# Redesigning an antibody Fv against a bacterial RES domain-containing protein

The target was a RES domain-containing protein from bacteria, and the sequence used may represent just one domain of it. The binding site spanned a strand, one face of a helix and the surrounding loops.

Target sequence: MNSSQHVYEIRPRKDRRGVDLISDALPFGRLWYVEPNAISNAVGYAKFRSRSHDAVIRIYDEAANVIETHEHAGDFREW

Starting antibody Fv: VH: EVQLVESGGGLVKPGGSLKLSCAASGFTFSYYYMSWVRQTPEKRLEWVAMISPDGGEQYYPDSVKGRFTISRDNAKNTLYLQMSSLRSEDTAMYYCARLNSFIFLEYWGQGTLVTVSS VL: DIQMTQSPASQSASLGESVTITCLASQTIDKELAWYQQKPGKSPQLLIYAAYNLEDGVPSRFSGSGSGTKFSFKISSLQAEDFVSYYCQQAGQLPLTFGGGTKLEIK

Structure prediction before any mutation:
């Protein structure tokens, strides 16, 4: 991993009311995404926020196993 | 349509307390992060507080931390800001705002005026 | 904390002209910057988010550019209703911080 890669974790909440998106790339470290579509919305936002950075998004189950990994290559363009 | 209506502003002496309310309608309130933002008489905008959809996480800048408490009642679709130890620099128009899914303040209420004066 | 330096504080222009407003961030915020319009007596209204993206319903004469620390907001072909105040706001980290504002006045 290089130092510019953004790392996201998506973890289910114990109350089953959605997932937490967790990353140092977020302004307050964590976002709660409420059901329905919590996982897909969290993935979508992570890709949007890190659109100009390499990123990895790891989705966990309740037992803390990684069940999916999404890798995202940043689209580096100057304006 | 999305509506946010603040109330509870008024005149209060330094050291006093005041509780603001924001009534929400036109959307599923419990799905959204909410925020308070204030505008000083000099027209500066200052973020004041943010709260998670279930109310379990609250965030504040250092200028109000320990004095202000953001809360919400999802059964009543209402956001609150409890202010204490008020100072003259807390004089401002206080706005309630809803964050969108990209963490930007998309909808704002009309504001409620708080004046802290002797 | 990230300081946002917005310039100019006020700007005069004529109908049909173009104006550019600048915000400088004290450290990188990538593209996490919003632009707001505020009409007298009203609350701010989101115009542009994530530096470039127009909010739904915002006229195409408004545009944003920049990344890192320097950001620009441009209004092309100024209309009478555009002579109001504008603010930038960074969402790169807490605390969220705003620029000092720009009041746009008709010549």
């Amino acid at each position: 991993m290089n130092s510019s890669q953004h790392v996201y974790e998506i973890r289910p909440r114990k109350d089953r009311r959605g997932v937490d998106l967790i990353s140092d790339a977020l302004p307050f470290g964590r976002l709660w995404y409420v059901e329905p579509n919590a996982i897909s919305n969290a993935v979508g936002y992570a890709k949007f926020r890190s659109r100009s950075h390499d990123a990895v998004i790891r989705i966990y189950d309740e037992a803390a196993n990684v069940i999916e990994t999404h890798e995202h290559a940043g689209d580096f363009r100057e304006w | 349509e999305v509506q946010l209506v603040e109330s509870g502003g008024g005149l209060v002496k330094p050291g006093g307390s005041l509780k603001l309310s924001c009534a929400a309608s036109g959307f599923t309130f419990s799905y959204y992060y909410m925020s308070w933002v204030r505008q000083t008489p000099e027209k500066r905008l200052e973020w004041v507080a943010m709260i998670s959809p279930d109310g379990g996480e609250q965030y504040y800048p250092d200028s109000v931390k320990g004095r202000f408490t953001i809360s919400r009642d999802n059964a009543k679709n209402t956001l609150y800001l409890q202010m204490s130890s008020l100072r003259s620099e807390d004089t401002a128009m206080y706005y309630c705002a809803r964050l969108n899914s990209f963490i930007f303040l998309e909808y704002w209420g009309q504001g409620t005026l708080v004046t802290v004066s002797s | 904390d990230i300081q946002m330096t917005q310039s100019p504080a006020s700007q005069s222009a004529s109908l049909g002209e173009s104006v550019t407003i600048t915000c400088l961030a004290s450290q990188t915020i990538d593209k996490e910057l919003a632009w707001y319009q505020q009409k007298p007596g009203k609350s701010p209204q989101l115009l542009i988010y994530a530096a470039y993206n127009l909010e739904d319903g915002v006229p195409s004469r408004f545009s944003g550019s920049g990344s890192g620390t320097k950001f620009s907001f441009k209004i092309s072909s100024l209309q009478a209703e555009d002579f109001v105040s504008y603010y930038c706001q960074q969402a790169g980290q807490l605390p969220l911080t705003f620029g000092g504002g720009t009041k746009l006045e008709i010549k």

Residues are numbered sequentially along each chain, without an antibody numbering scheme. On the target, L31, W32 and Y33 lay in the strand, flanked by loop residues F28 and V34. The helix presented Y45, F48 and R49, with R51 and S52 in the loop beyond. The starting heavy chain covered the strand and reached the helix, while the light chain lay mainly around target F48, R49 and R51.

All structures and binding outcomes here came from computation rather than experiment. In each round, substitutions were made in the best design so far, called the parent.

1. Introduced into the parent, heavy-chain Y33G and D54E with light-chain D30N were predicted to impair binding. Heavy-chain Y33, in CDR-H1, had rested against target F28 and L31 and hydrogen-bonded to the backbone of target W32. Heavy-chain D54 had formed salt bridges with target R13 and R17, and light-chain D30 had touched target H53. The variant could not be placed reliably on the target. Removing the tyrosine side chain was a plausible cause, although the three substitutions were not separated. The parent was kept.

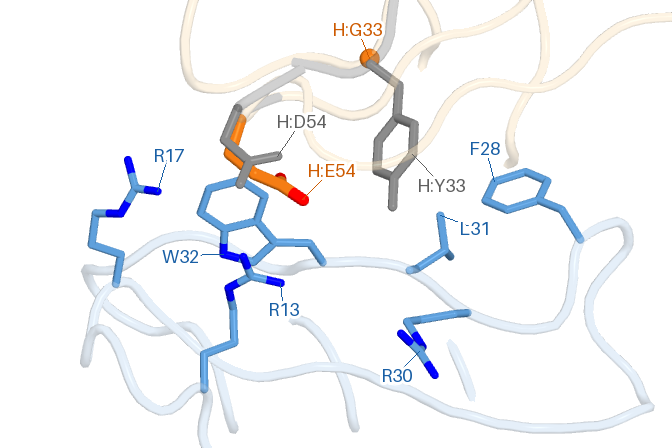
Heavy-chain D54E and Y33G laid onto the parent's pose near target R13, R17, F28, L31 and W32, with old side chains in gray, new ones in orange and target residues in blue. The close-ups each come from a single predicted structure, whose polar contacts are dashed; the discussion ignores those that don't recur across predictions.

2. Heavy-chain P53L and light-chain G92F pushed predicted binding upward. The leucine, in CDR-H2, lay against target W32 as the proline had, and the phenylalanine, in CDR-L3, kept the glycine's backbone hydrogen bond to target R49. Elsewhere, light-chain Y49 lost contact with target F48, and light-chain A50 lost its hydrogen bond to target R51. These contacts did not explain the gain, though the larger side chains may have buried more surface. Both substitutions were carried forward.

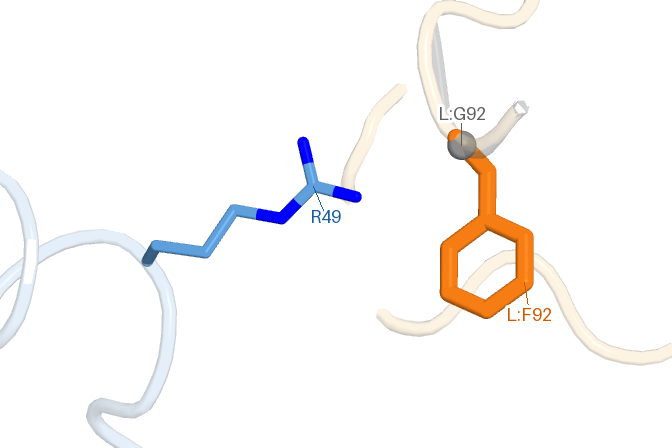
Light-chain G92F beside target R49.

3. For heavy-chain Y31F and Y33M with light-chain E32R, the prediction was a probable large loss in affinity. No dependable model of the complex emerged. In the parent, heavy-chain Y31 had touched target V34, and light-chain E32, in CDR-L1, had paired with positive charge around target R49. Arginine would be expected to turn that attraction into repulsion, while methionine could not supply the ring or hydroxyl of heavy-chain Y33. Either change may have been costly, and the parent stood.

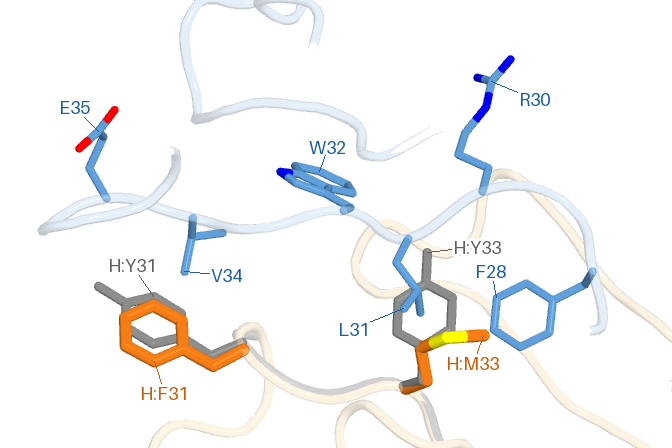
Heavy-chain Y33M and Y31F laid onto the parent's pose near target F28, L31, W32 and V34.

4. Swapped into the parent, heavy-chain Y33M and light-chain D30L severely impaired modelled binding. The position of the antibody again became uncertain. Light-chain D30 had only grazed target H6 and H53, whereas heavy-chain Y33 had been seated against the target strand. Because light-chain E32 was intact this time, suspicion fell more heavily on the loss of the tyrosine. Neither substitution was retained.

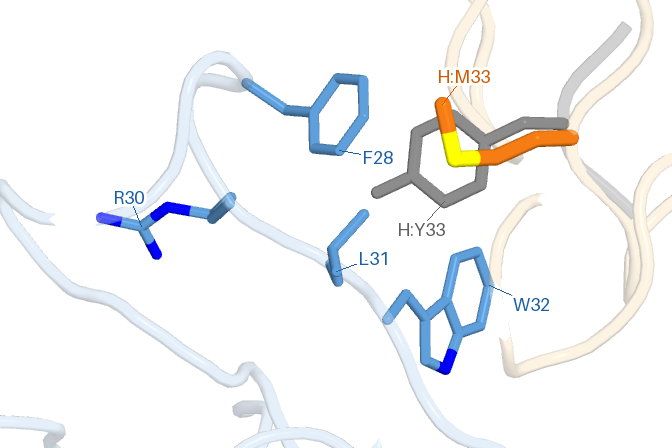
Heavy-chain Y33M with target F28, R30, L31 and W32.

5. Heavy-chain S101P with light-chain K31M and Q93N moved computed binding upward. In CDR-H3, the serine had only brushed target Y33 and Y45, but the proline lay against target Y33 and made a backbone hydrogen bond to it. Light-chain M31 kept the lysine's contact with target R51, presumably with the advantage of carrying no positive charge beside that arginine. Light-chain N93 hydrogen-bonded to target R49, whereas the glutamine had scarcely reached target P27. Nearby, heavy-chain F104 and light-chain E32 gained contact with target F48, and light-chain D30 bonded to target S52, although target R49 lost its packing with light-chain E32 and its bond to light-chain A91. No single substitution could be credited, and all three entered the parent.

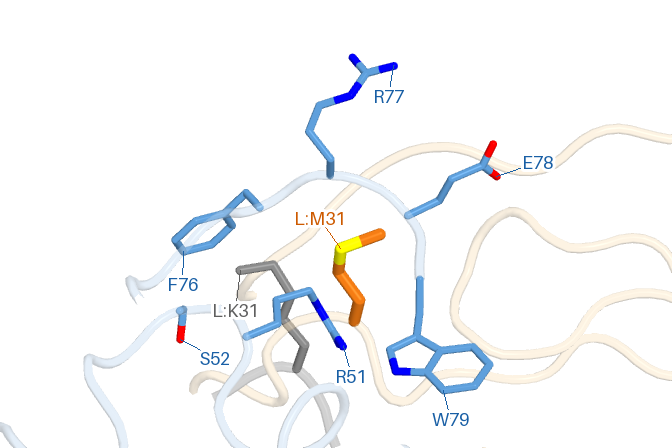
Light-chain K31M with target R51, S52, R77 and W79.

6. The likely result of heavy-chain Y31M and Y33L was a steep fall in predicted affinity. In the parent, the first tyrosine had touched target V34, and the second had lain on target L31 while hydrogen-bonding to the backbone of target R30 and W32. The variant had no trustworthy bound arrangement. Both replacements were hydrophobic, which suggested that nonpolar bulk alone could not stand in for this pair of CDR-H1 tyrosines. The parent was unchanged.

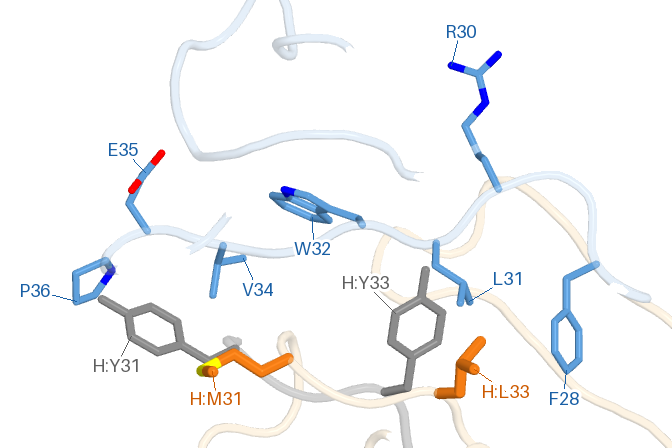
Heavy-chain Y33L and Y31M with target R30, L31, W32 and V34.

7. Placed in the parent, heavy-chain Y33Q and L53F with light-chain L94V weakened predicted binding. The glutamine preserved the hydrogen bond to the backbone of target W32, but lost the tyrosine's bond to target R30 and its packing on target L31. Heavy-chain F53 stayed on target W32 and traded target V34 for R13, while light-chain V94 still met target F28. Gains elsewhere, including a salt bridge from heavy-chain D54 to target R13, did not compensate. Glutamine apparently did only part of the tyrosine's job, and the variant was set aside.

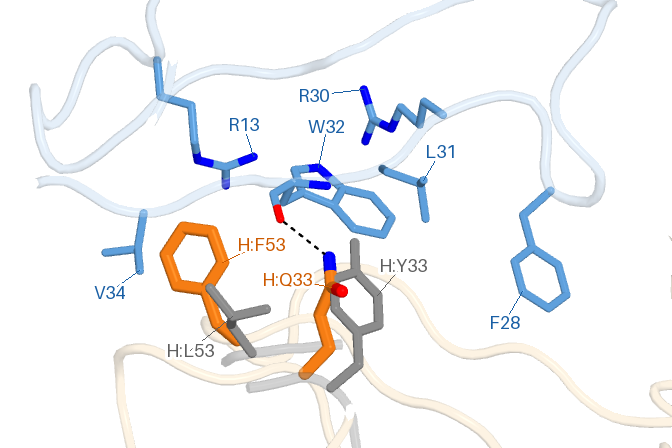
Heavy-chain Y33Q and L53F with target R13, R30, L31, W32 and V34.

8. Heavy-chain F102I with light-chain Y52R and A91D pushed modelled binding downward. Heavy-chain F102, in CDR-H3, had covered G44, Y45 and F48 of the target helix, and isoleucine reached only the last two. Heavy-chain P101 shifted its hydrogen bond from target Y33 to Y45, while heavy-chain I103 and F104 lost target L31 and F48, respectively. Light-chain D91 gained a backbone hydrogen bond to target R49, and light-chain R52 only skimmed target E78. A poorer fit of CDR-H3 may have outweighed the new contacts, and the parent remained.

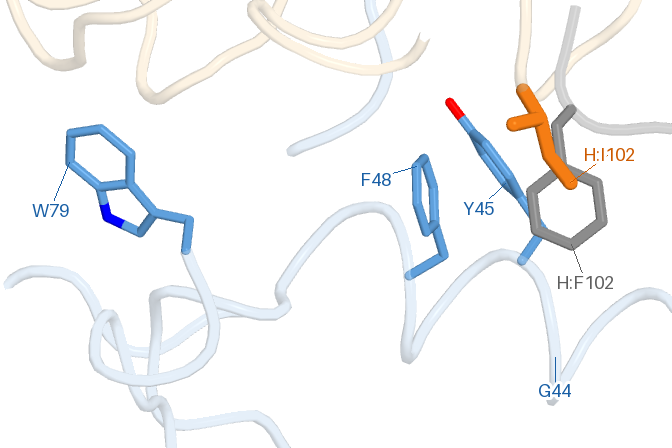
Heavy-chain F102I with target G44, Y45, F48 and W79.

9. By computation, heavy-chain F102L with light-chain Y52R probably cost affinity. Like isoleucine, leucine kept target Y45 and F48 but lost G44. Light-chain position 52 made no lasting contact before or after. A glycine leaves a shallow hollow on a helix, and phenylalanine may have filled it better than either shorter side chain. However, light-chain Y52R accompanied both replacements and could have shared the blame. Neither substitution was kept.

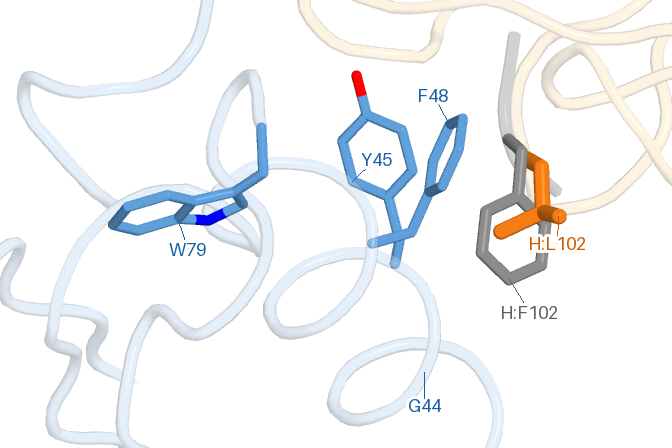
Heavy-chain F102L with target G44, Y45, F48 and W79.

10. Introduced together, heavy-chain D54I and light-chain L94I greatly impaired predicted binding. The aspartate had rested on target W32 and the leucine on target F28, and the variant could not be positioned with confidence. Isoleucine branches close to the backbone, so it may have fitted poorly against either ring, and in CDR-H2 it also removed a negative charge near target R13 and R17. The parent was retained.

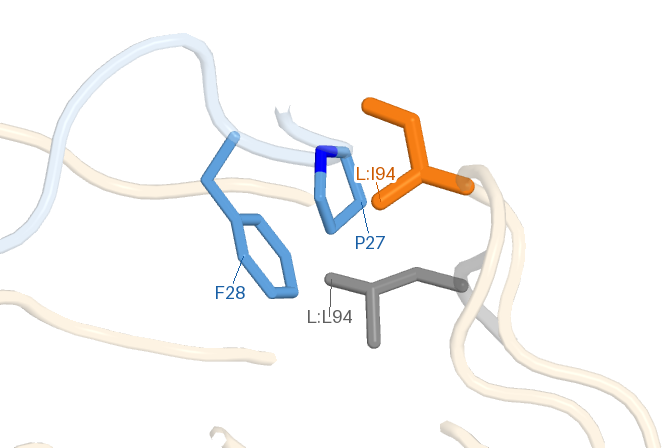
Light-chain L94I with target P27 and F28.

11. Heavy-chain F102P and I103A with light-chain L94R drove expected binding sharply downward. Heavy-chain F102 had covered the target helix, heavy-chain I103 had bridged target F28, L31 and Y45, and light-chain L94 had also met target F28. No reliable complex was obtained. Shrinking two hydrophobic side chains and putting a charge in place of a third probably dismantled the nonpolar center of the interface. All three were discarded.

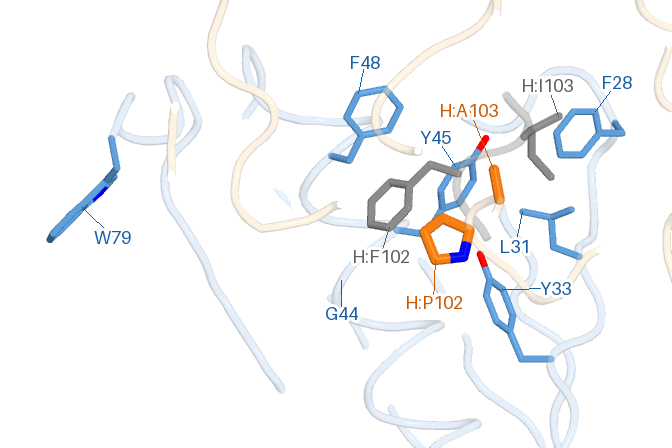
Heavy-chain F102P and I103A with target F28, L31, G44, Y45 and F48.

12. The forecast for heavy-chain L53K and D54E was a probable large loss in affinity. Both original residues had lain against target W32, with the leucine also reaching target V34, but the variant's contacts were too uncertain to read. Two long, flexible, charged side chains may have made a poor seat for the tryptophan ring, even though glutamate preserved the aspartate's charge. The parent stayed as it was.

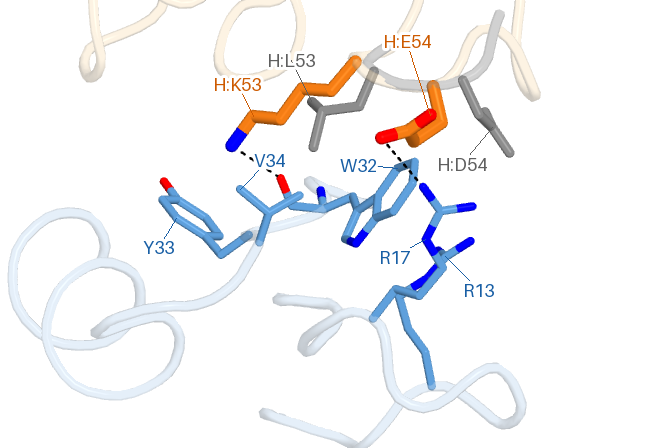
Heavy-chain D54E and L53K with target R13, R17, W32 and V34.

13. Swapped into the parent, heavy-chain Y33H and light-chain Y52I reduced computed binding. Histidine made only glancing contact with target L31 and W32 and lost both of the tyrosine's hydrogen bonds to the target backbone. Light-chain position 52 still had no steady partner. Heavy-chain D54 gained a salt bridge to target R13, and heavy-chain Y59 bonded to the backbone of target G29, but these did not suffice. The smaller ring seemed to lack the tyrosine's reach, and the variant was dropped.

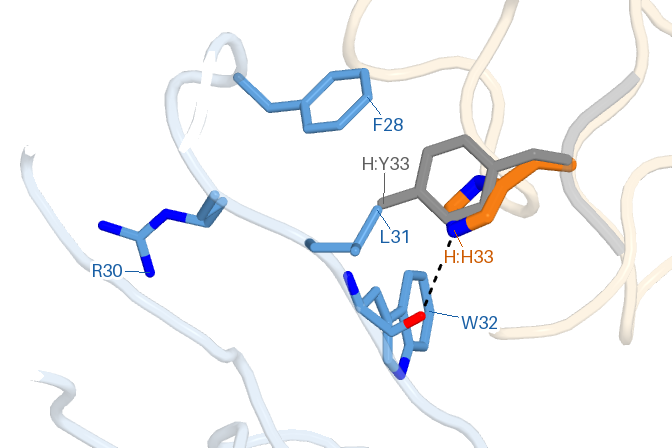
Heavy-chain Y33H with target F28, R30, L31 and W32.

14. Heavy-chain Y31F and P101A left predicted binding about where it was. Phenylalanine touched target V34 as the tyrosine had, suggesting that this hydroxyl was dispensable. Alanine gave up the proline's packing on target Y33 but kept the backbone hydrogen bond, which did not require the ring. With no clear advantage, neither substitution was carried forward.

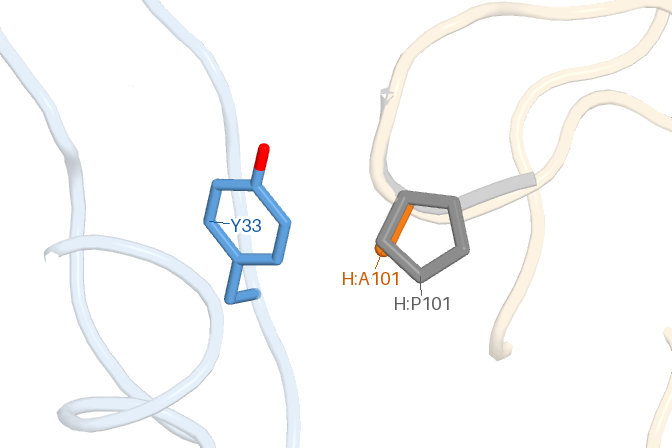
Heavy-chain P101A beside target Y33.

15. For heavy-chain S52N and light-chain N53K, the prediction was a probable large gain in affinity. Neither original residue had made a persistent contact. The new asparagine in CDR-H2 only brushed target W32, and the lysine in CDR-L2 found no stable partner, so the contacts did not explain the result. Effects on loop shape or longer-range electrostatics were possible but unproven. Both substitutions joined the parent.

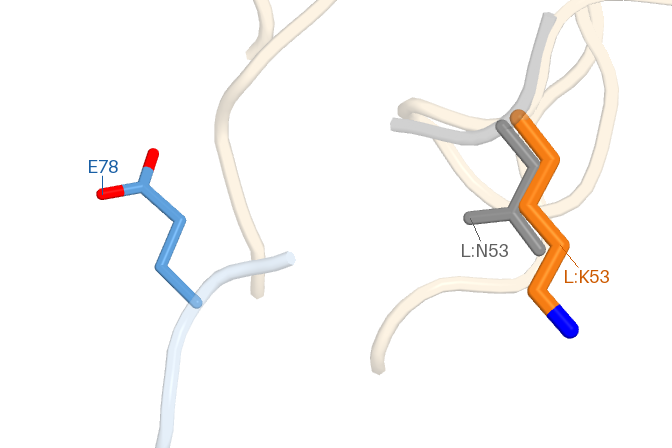
Light-chain N53K with target E78.

16. Placed in the parent, heavy-chain L99S and light-chain E32F were predicted to impair binding. Heavy-chain position 99 had no regular contact with the target in either form. The phenylalanine lay against target Y45, F48 and R49, but sacrificed the glutamate's salt bridge to R49. Light-chain M31 gained target F48, while heavy-chain Y33, I103 and F104 lost packing on target W32, Y45 and F48, respectively. The ring may have been a poor exchange for the charge pair, or the serine may have loosened CDR-H3. The parent was kept.

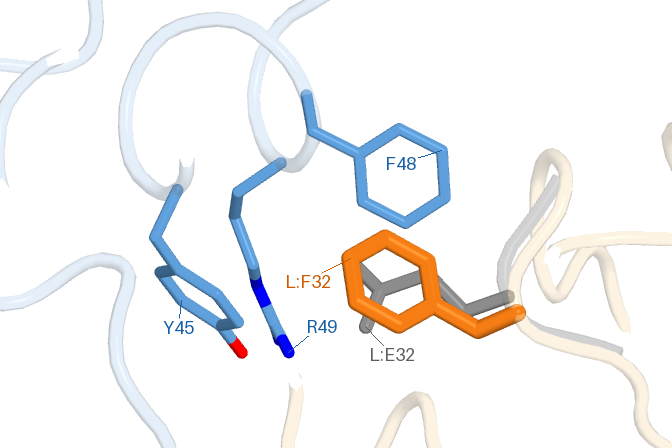
Light-chain E32F with target Y45, F48 and R49.

The best design overall came from round 15 and was predicted to bind far better than the starting Fv, with a confidently modelled interface. It carried heavy-chain S52N, P53L and S101P, and light-chain K31M, N53K, G92F and Q93N.

Final design: VH: EVQLVESGGGLVKPGGSLKLSCAASGFTFSYYYMSWVRQTPEKRLEWVAMINLDGGEQYYPDSVKGRFTISRDNAKNTLYLQMSSLRSEDTAMYYCARLNPFIFLEYWGQGTLVTVSS VL: DIQMTQSPASQSASLGESVTITCLASQTIDMELAWYQQKPGKSPQLLIYAAYKLEDGVPSRFSGSGSGTKFSFKISSLQAEDFVSYYCQQAFNLPLTFGGGTKLEIK

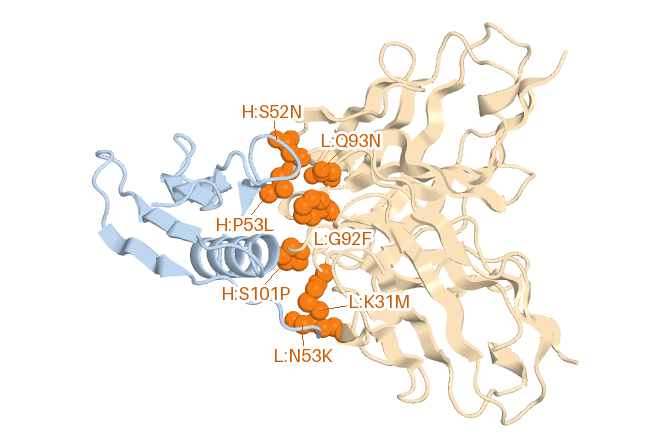
The whole final complex, with the target in pale blue, the binder in pale orange and side chains that differ from the start as orange spheres.

Along the target strand, the predictions favored tyrosine at heavy-chain position 33, where it combined packing on target F28, L31 and W32 with a hydrogen bond to the target backbone. Every variant that replaced it fared worse, though always alongside other substitutions. Heavy-chain L53 and D54 suited target W32. The hydrophobic center favored heavy-chain F102, I103 and F104 across target L31, Y45 and F48, with heavy-chain M50 and Y59 and light-chain L94 surrounding target F28.

Around target R49 and R51, the predictions favored an acidic residue at light-chain position 32, a hydrogen-bonding amide at 93 and an uncharged side chain at 31. Light-chain F92 and K53 and heavy-chain N52 belonged to favored combinations, although their individual roles were unresolved. Heavy-chain positions 31 and 101 tolerated phenylalanine and alanine. The disfavored combinations were those that trimmed the hydrophobic side chains of CDR-H3, replaced heavy-chain Y33 or D54 or light-chain L94, or removed the negative charge facing target R49.